# Swapping antibody residues against a Clostridium baratii tRNA ligase domain

The target was the His/Gly/Thr/Pro-type tRNA ligase C-terminal domain-containing protein from Clostridium baratii, possibly just one domain of it.

Target sequence: MLIIPIGDTVEYCIEVMRCLQESGKRVTVYFEEDSLKKKMNYANKIGASNVILIGEEEIEKNEVKIKNMNSGESKDVDYKLL

Starting antibody Fv, numbered sequentially along each chain: VH: EVQLQESGPSLVKPSQTLSLTCSVTGDSRGSLSWSWIRKFPGNKLEYMGYIFINGVIDYHPSLKSRISITRDTSKNQHYLQLSSVTTEDTATYYCANDNPEYWGEGTLVTVSA VL: DIVLTQSPATLSVTPGDSVSLSCRASQSINKVLHWYQQKSHESPRLLIKYASQSVSGIPSRFSGSGSGTDFTLSINSVETEDFGMYFCQQILGIPATFGGGTKLEIK

Modelled complex:
């Protein structure tokens, strides 16, 4: 899975990544400072089926947004329940 | 521009609890996290822990049993409590926002009998 | 703990020289490394984030490079206000850690 920061949220994305890795998930964070469009194009290029999107709103709600790259559907979830 | 200022006692006796306040002004963009860092004699820096706006906390494992970081959002303040201090806790204490991006001026705390 | 080893411990230069400061991690930290400057009697100042990303308000003579375990802070044409301590920091591992610092001083 690829975690994609939206805005200046990389520090929180690392916290999420560590939590998911501790539960055995294979996950990385997109660290480079790029537009959301570039980050999503990269996710498509590497064949990611789902991406985890984290913006300031997601942090405030204590949720993450999971986007299915095939269907385009998004769902807000507690990342600790993945 | 974000400004941070530490406040609290400069002298604490061994076995007591060190309590510091960080006051934040000018945070119009909204910081996402706040942290405490300390600098020991000899220029060694230690990242003590941080708290995110949603209440998620992460502490340095060696401090986990005696550290507490909390916030009061209505006052734009966050707090450090470090219990059971020894002379080894003598350091300059900094609060900071985000990665850290902006640091406070720092406050020297001496632990001495 | 991820150990960050900075070298050299002290670097003596003349204003106008270009310099490189090294930070080496005991294990891969990807690009999750920040550089700070701390002058005498001042708090640290963030110079470079995530190995190579610029920070608003920092002179362009400061740049960073590296990934994995080897990282470099470059100062192109050192100015007199640049003398002081430089620290690297990683936030990928727990605990987050700092390097021991490099002192940049006038020759």
């Amino acid at each position: 899975m690829l975690i994609i920061p939206i805005g200046d949220t990389v520090e929180y994305c690392i916290e999420v990544m560590r939590c998911l890795q501790e539960s055995g998930k294979r996950v990385t964070v997109y660290f480079e400072e790029d537009s959301l469009k570039k980050k999503m194009n990269y996710a498509n290029k590497i064949g990611a089926s789902n991406v985890i999107l984290i913006g300031e709103e997601e942090i405030e709600k204590n949720e993450v947004k999971i986007k299915n790259m095939n269907s385009g559907e998004s769902k807000d979830v507690d990342y600790k329940l993945l | 521009e974000v400004q941070l200022q530490e406040s609290g006692p400069s002298l604490v006796k061994p076995s007591q609890t060190l309590s510091l306040t960080c006051s934040v002004t000018g945070d119009s963009r909204g910081s996402l996290s706040w942290s405490w860092i300390r600098k020991f004699p000899g220029n060694k820096l230690e990242y003590m822990g941080y708290i995110f706006i949603n209440g998620v906390i992460d502490y340095h494992p060696s401090l986990k049993s005696r550290i507490s970081i909390t916030r009061d959002t209505s006052k734009n303040q966050h707090y450090l409590q470090l219990s059971s201090v020894t002379t080894e806790d003598t350091a300059t204490y900094y609060c900071a926002n985000d990665n850290p991006e902006y640091w406070g001026e720092g406050t020297l705390v001496t632990v001495s009998a | 703990d991820i150990v960050l080893t900075q070298s050299p411990a002290t670097l003596s230069v003349t204003p106008g020289d270009s310099v490189s400061l090294s930070c080496r991690a005991s294990q891969s930290i990807n690009k999750v490394l920040h550089w700070y400057q701390q002058k005498s009697h001042e708090s640290p100042r963030l110079l470079i984030k995530y190995a190579s990303q610029s920070v608003s308000g920092i002179p362009s003579r400061f740049s960073g490079s590296g990934s994995g375990t080897d990282f470099t802070l470059s100062i192109n044409s050192v100015e007199t206000e640049d003398f002081g301590m430089y620290f690297c920091q990683q936030i990928l591992g727990i605990p987050a850690t700092f390097g021991g610092g490099t002192k940049l001083e006038i020759k």

All structures and binding outcomes described here were predicted by computer, not measured.

## Candidate 1: VH H33, VH H52 and VL S30

Swapping S to H at position 33 and F to H at position 52 in VH, with N to S at position 30 in VL, gave a far poorer predicted binder than the starting design, the first template.

In the template, VH S33 hydrogen-bonded to target E11, VH F52 lay against target E11, Y12 and E15, and VL N30 touched target F31. (Hereafter, residues without VH or VL are the target's.) The candidate could not be docked reliably. Histidine may have been too bulky to replace serine or too polar to replace phenylalanine.

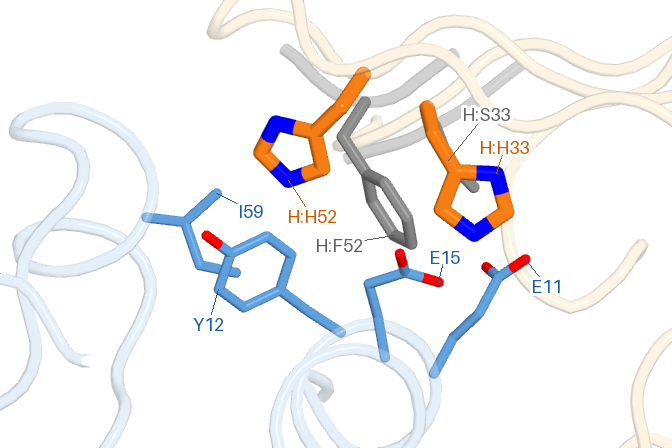
VH F to H at 52 and S to H at 33, overlaid on the template's pose near E11, Y12 and E15, with old side chains gray, new ones orange and target residues blue. These views use one predicted model apiece and draw its polar contacts as dashes; the text counts only contacts that most of the models share.

## Candidate 2: VL V30, Y31 and Q50

The modelled interaction got weaker with N to V at position 30, K to Y at position 31 and Y to Q at position 50, all in VL.

The antibody adopted a different pose. VL V30 still touched F31, while VL Y31 traded lysine's salt bridge to E32 for packing and a backbone hydrogen bond with F31. VL Q50 only grazed V10 and E11, where tyrosine had rested on V10. A polar amide probably covered that greasy spot less well.

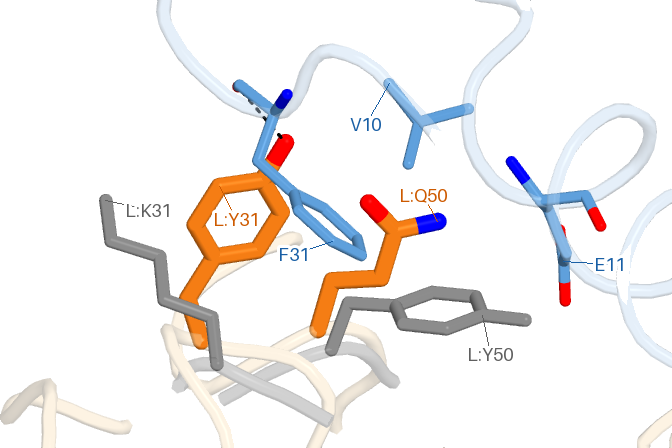
VL Y to Q at 50 and K to Y at 31 near V10, E11 and F31, with the template overlaid on the new pose.

## Candidate 3: VH A98, VL D50 and VL R53

This candidate combined D to A at position 98 in VH with Y to D at position 50 and Q to R at position 53 in VL. It was a much poorer predicted binder.

VH A98 removed a negative charge near D8 and E11, but VL D50 brought another close to E11 and gave up the V10 contact. VL R53 paired with D8, abandoning glutamine's contacts with F31 and E33. As the pose shifted, hydrogen bonds to E11 and E15 and the salt bridge to E32 disappeared, probably outweighing the new charge pair.

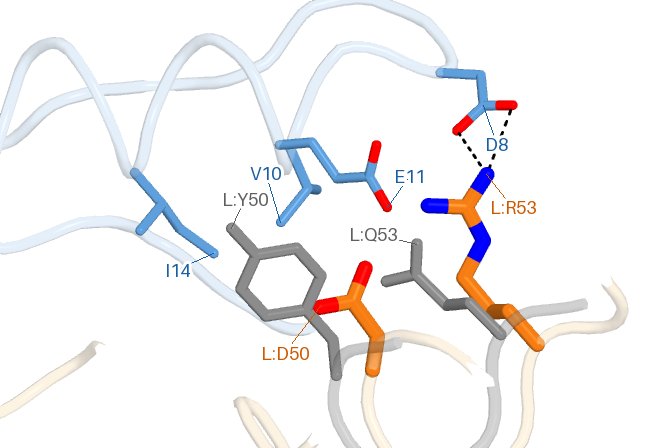
VL Q to R at 53 and Y to D at 50 near D8, V10 and E11, with the template overlaid on the new pose.

## Candidate 4: VH I56, VH G99 and VL G30

With V to I at position 56 and N to G at position 99 in VH, plus N to G at position 30 in VL, the modelled interaction became far weaker.

VH I56 kept valine's contact with Y12 but lost E15. VH G99 gained a backbone hydrogen bond to E11, which asparagine had only brushed. VL G30, lacking a side chain, let go of F31, and VL Q53 slipped off E33. These modest changes did not fully explain so large a drop.

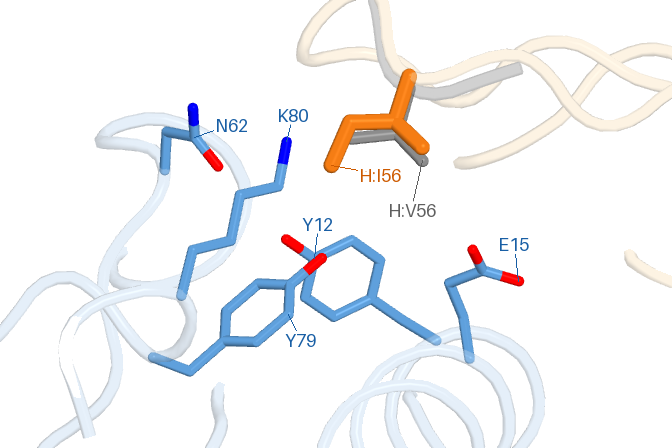
VH V to I at 56, with Y12, E15 and N62.

## Candidate 5: VH K52, VH H99 and VL N53

A much poorer predicted binder came from F to K at position 52 and N to H at position 99 in VH, with Q to N at position 53 in VL.

VH K52 formed a salt bridge to E15 but lost the ring's contacts with E11 and Y12. Its neighbours VH Y50, VH I53 and VH N54 also lost contacts, to R18, I59 and Y12 respectively. VH H99 bonded to E11 through its backbone, and VL N53 preserved glutamine's contacts. Charge pairing apparently could not make up for loosening this VH loop.

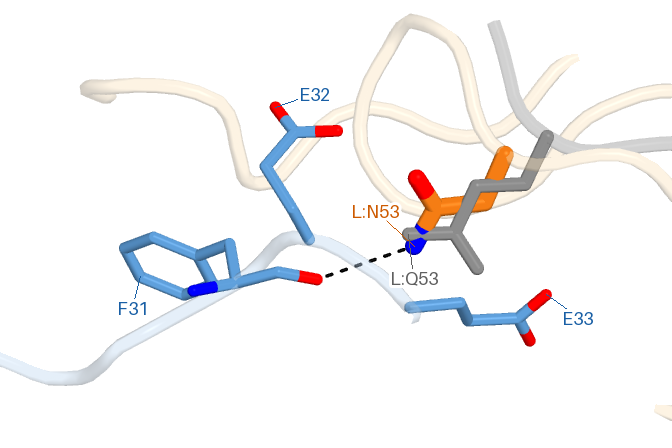
VL Q to N at 53, beside F31, E32 and E33.

## Candidate 6: VH L52, VH G99, VL Y53 and VL R94

Here VH took F to L at position 52 and N to G at position 99, while VL took Q to Y at position 53 and I to R at position 94. The modelled interaction weakened sharply.

VH L52 retained only E15 among phenylalanine's partners, and VH G99 hardly reached E11. VL Y53 lay along E32 and E33, its hydrogen bond moving from the backbone of F31 to that of E33. VL R94 paired with E15 and E22 but put positive charge against R18, where isoleucine had been neutral. Repulsion and thinner packing were both plausible costs.

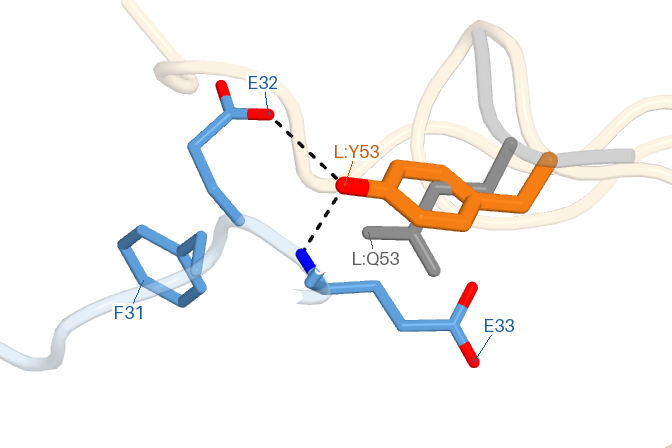
VL Q to Y at 53, beside F31, E32 and E33.

## Candidate 7: VH V32, VH H52, VL V30 and VL F94

The swaps L to V at position 32 and F to H at position 52 in VH, with N to V at position 30 and I to F at position 94 in VL, made a far poorer predicted binder.

No dependable pose emerged. Shortening VH L32 may have pulled it from T9 and E56, while a rigid ring may have fitted against R18 less well than VL I94. The VH F52 ring and the VL N30 contact with F31 were also at stake, so no single cause stood out.

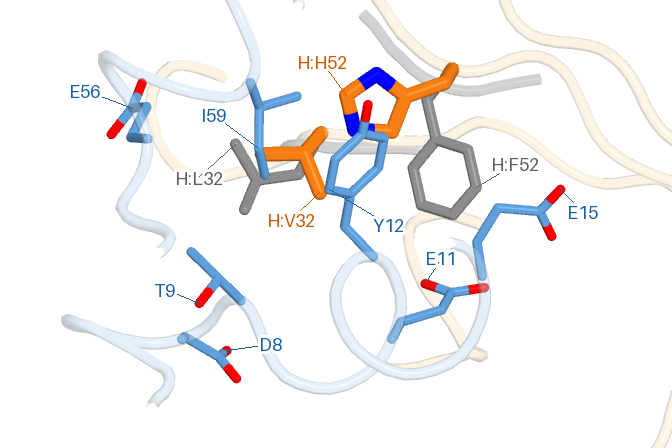
VH F to H at 52 and L to V at 32, overlaid on the template's pose near T9, E11, Y12, E15 and E56.

## Candidate 8: VH N50, VH Y54, VL V30 and VL M50

The modelled interaction got stronger with Y to N at position 50 and N to Y at position 54 in VH, alongside N to V at position 30 and Y to M at position 50 in VL. All four swaps entered the new template.

VH N54 had hydrogen-bonded to Y12, N62 and the I59 backbone. In a shifted pose, the larger VH Y54 lay against Y12, E15 and N62, bonded to the backbones of I59 and E60, and used its own backbone to bond to E15. Flexible, nonpolar VL M50 covered F31 as well as V10, and VL V30 stayed on F31.

VH N50 lost tyrosine's hydrogen bonds to E15 and R18. VH L32 moved from T9 and E56 to E11 and I59, and VH F52 exchanged Y12 for I14. Broader packing probably outweighed the lost bonds, though no swap was tested alone.

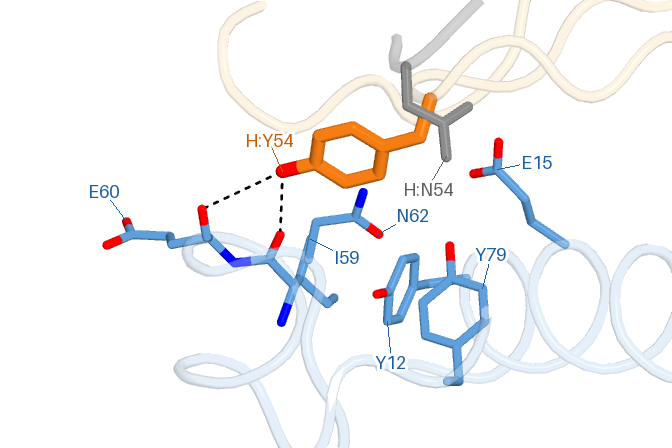
VH N to Y at 54 among Y12, E15, I59, E60 and N62, with the previous template overlaid on the new pose.

## Candidate 9: VH F33, VH Y52, VH F54 and VL T92

Next came S to F at position 33, F to Y at position 52 and Y to F at position 54 in VH, with L to T at position 92 in VL. The result was a much poorer predicted binder.

Its placement was uncertain. Phenylalanine lacked the hydroxyls of VH S33 and VH Y54, residues that had hydrogen-bonded to E11 and the I59 and E60 backbones. VH Y52 added a hydroxyl to a ring that had sat against I14, and VL T92 offered F31 less nonpolar surface than leucine. Any of these could have hurt.

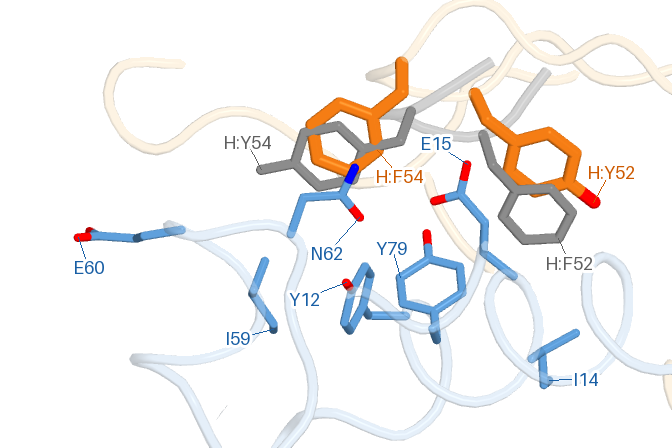
VH Y to F at 54 and F to Y at 52, overlaid on the template's pose near Y12, I14, E15, I59 and E60.

## Candidate 10: VH V32, VH D54, VH R55 and VL R31

The modelled interaction was far weaker after L to V at position 32, Y to D at position 54 and G to R at position 55 in VH, plus K to R at position 31 in VL.

The prediction gave no trustworthy pose. In the template's arrangement, VH D54 would have replaced a ring with negative charge near E15 and E60. VH R55 may have strained a backbone that had bonded to E15 as glycine. VH V32 had less reach toward E11 and I59, whereas VL R31 kept the charge that had paired with E32.

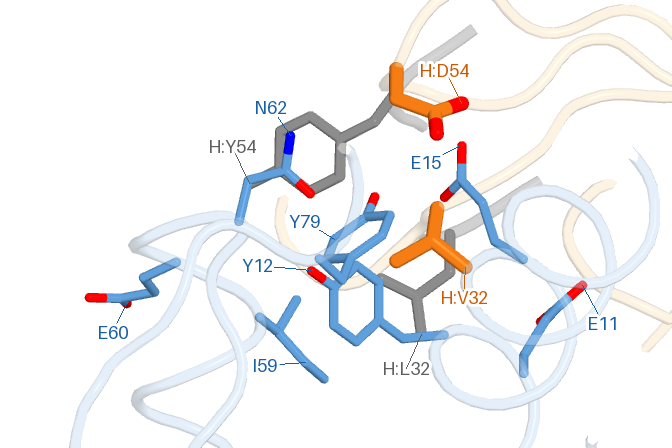
VH Y to D at 54 and L to V at 32, overlaid on the template's pose near E11, Y12, E15, I59 and E60.

## Candidate 11: VH M52, VH L54, VH I58 and VL M32

Changing F to M at position 52, Y to L at position 54 and D to I at position 58 in VH, and V to M at position 32 in VL, produced a far poorer predicted binder.

The docking was unreliable. Both VH rings flanking E15 were gone, isoleucine could not reproduce the salt bridge from VH D58 to R18, and VL M32 was longer than the valine that had touched F31. Nonpolar character alone was apparently insufficient.

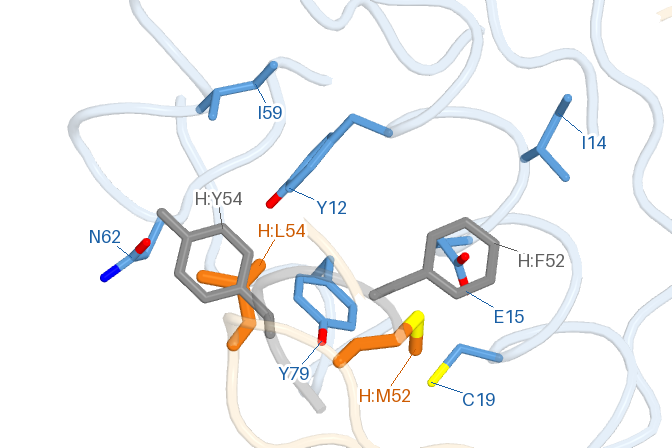
VH Y to L at 54 and F to M at 52, with Y12, I14, E15 and I59.

## Candidate 12: VH N54, VH G99, VL E53 and VL L96

This candidate carried Y to N at position 54 and N to G at position 99 in VH, with Q to E at position 53 and A to L at position 96 in VL. Its modelled interaction was weaker.

The pose moved, taking VH N54 out of tyrosine's site to K80 and the L82 backbone, and VH S33 lost its bond to E11. VL E53 left E33 and sat near the like-charged D8. VL L96 gained contact with R18, while VH G99 merely skimmed E15. The shift suggested that VH Y54 had helped hold the antibody in place.

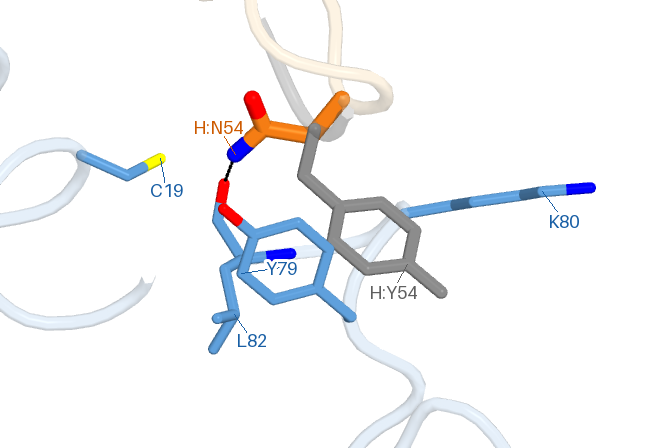
VH Y to N at 54 near Y79, K80 and L82, with the template overlaid on the new pose.

## Candidate 13: VH E58, VL P31 and VL V91

Swapping D to E at position 58 in VH, with K to P at position 31 and I to V at position 91 in VL, gave a better predicted binder. It became the template, carrying all three swaps forward.

The longer VH E58 kept the salt bridge to R18 and also lay against it, while VH V56 lost its R18 contact. VL P31 surrendered the salt bridge to E32. VL V91 gave up packing with I14 and a backbone bond to R18, but VL L92 now reached I14, and VH S33 added packing with E11. A closer fit may have paid for the losses, although the contacts did not settle which swap helped.

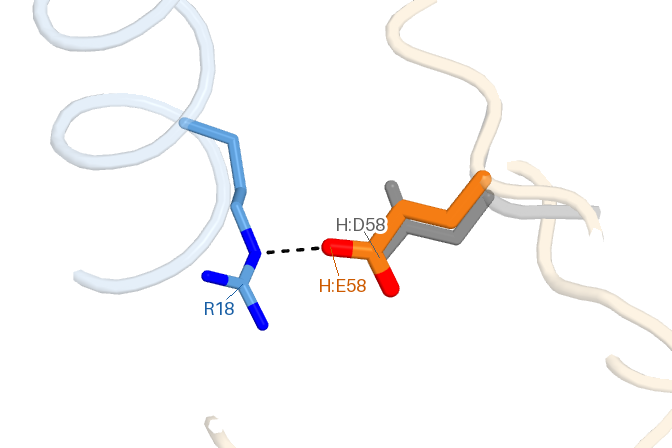
VH D to E at 58, beside R18.

## Candidate 14: VH D33, VH M99 and VL N92

The modelled interaction got much weaker with S to D at position 33 and N to M at position 99 in VH, and L to N at position 92 in VL.

No pose was convincing. VH D33 would have faced E11 with a like charge where serine had supplied a hydrogen bond. Polar VL N92 probably suited I14, M17 and F31 less well than leucine had. VH N99 had little contact to lose.

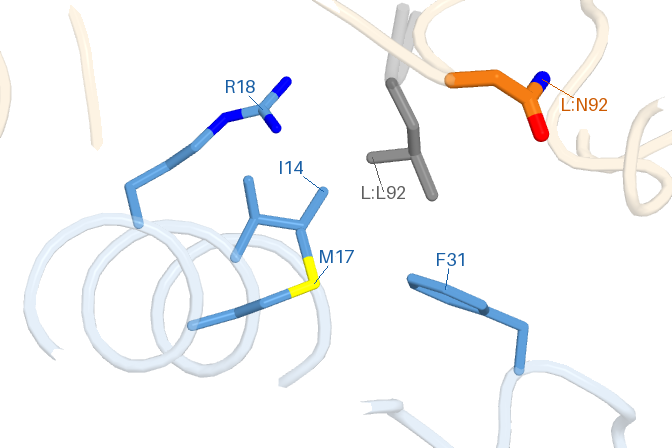
VL L to N at 92, overlaid on the template's pose near I14, M17, R18 and F31.

## Candidate 15: VH Y53, VH F56 and VL G30

Combining I to Y at position 53 and V to F at position 56 in VH with V to G at position 30 in VL yielded a far poorer predicted binder.

The complex could not be modelled with confidence. VH I53 had only grazed E15, but VH V56 had touched it and bonded to it through the backbone. Two added rings may have crowded this loop, while VL G30 removed a side chain from F31.

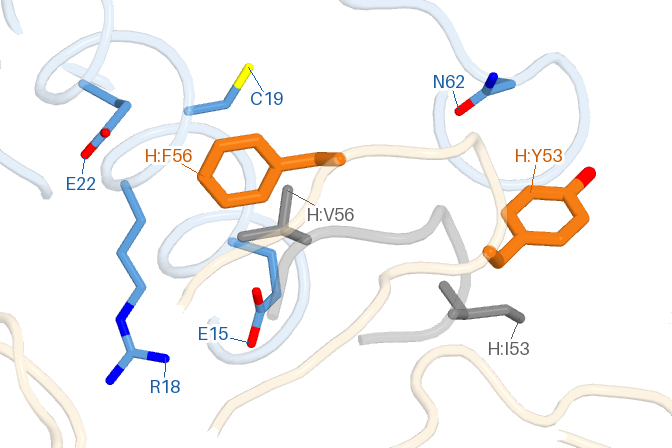
VH V to F at 56 and I to Y at 53, overlaid on the template's pose near E15, R18 and N62.

## The resulting design

Candidate 13 was the best overall, a far better predicted binder than the starting design, with a confidently modelled interface. It differed from the start by VH N50, Y54 and E58, and VL V30, P31, M50 and V91.

Final sequence: VH: EVQLQESGPSLVKPSQTLSLTCSVTGDSRGSLSWSWIRKFPGNKLEYMGNIFIYGVIEYHPSLKSRISITRDTSKNQHYLQLSSVTTEDTATYYCANDNPEYWGEGTLVTVSA VL: DIVLTQSPATLSVTPGDSVSLSCRASQSIVPVLHWYQQKSHESPRLLIKMASQSVSGIPSRFSGSGSGTDFTLSINSVETEDFGMYFCQQVLGIPATFGGGTKLEIK

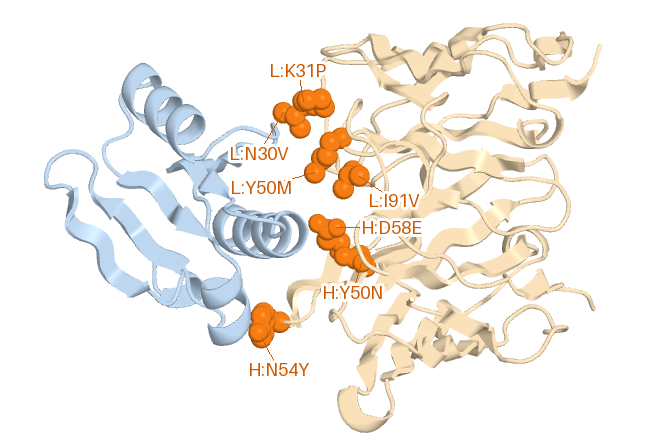
The final complex, with the target pale blue, the antibody pale orange and side chains that differ from the start as orange spheres.

## What the predictions favored for this target

Because swaps always came in groups, these preferences were inferences. Along the helix bearing E11, I14 and E15, the predictions favored aromatic rings at VH F52 and VH Y54, the latter also hydrogen-bonding to the I59 backbone. They favored a small hydroxyl at VH S33 for E11, leucine at VH 32 against E11 and I59, and compact VH G55 and VH V56, whose backbones bonded to E15.

R18 was best served by acidic VH E58, neutral VL I94 and the backbone of VL L92. The patch of V10, I14, M17 and F31 suited nonpolar side chains: VL V30, V32, M50 and L92.

The predictions argued against replacing either VH ring, adding bulk at VH 33 or 56, using glycine at VL 30, or making VL 50 or 92 polar. Adding acids near D8, E11 or E15, or a base beside R18, also accompanied poorer predicted binding, and new salt bridges never rescued a candidate that had lost packing.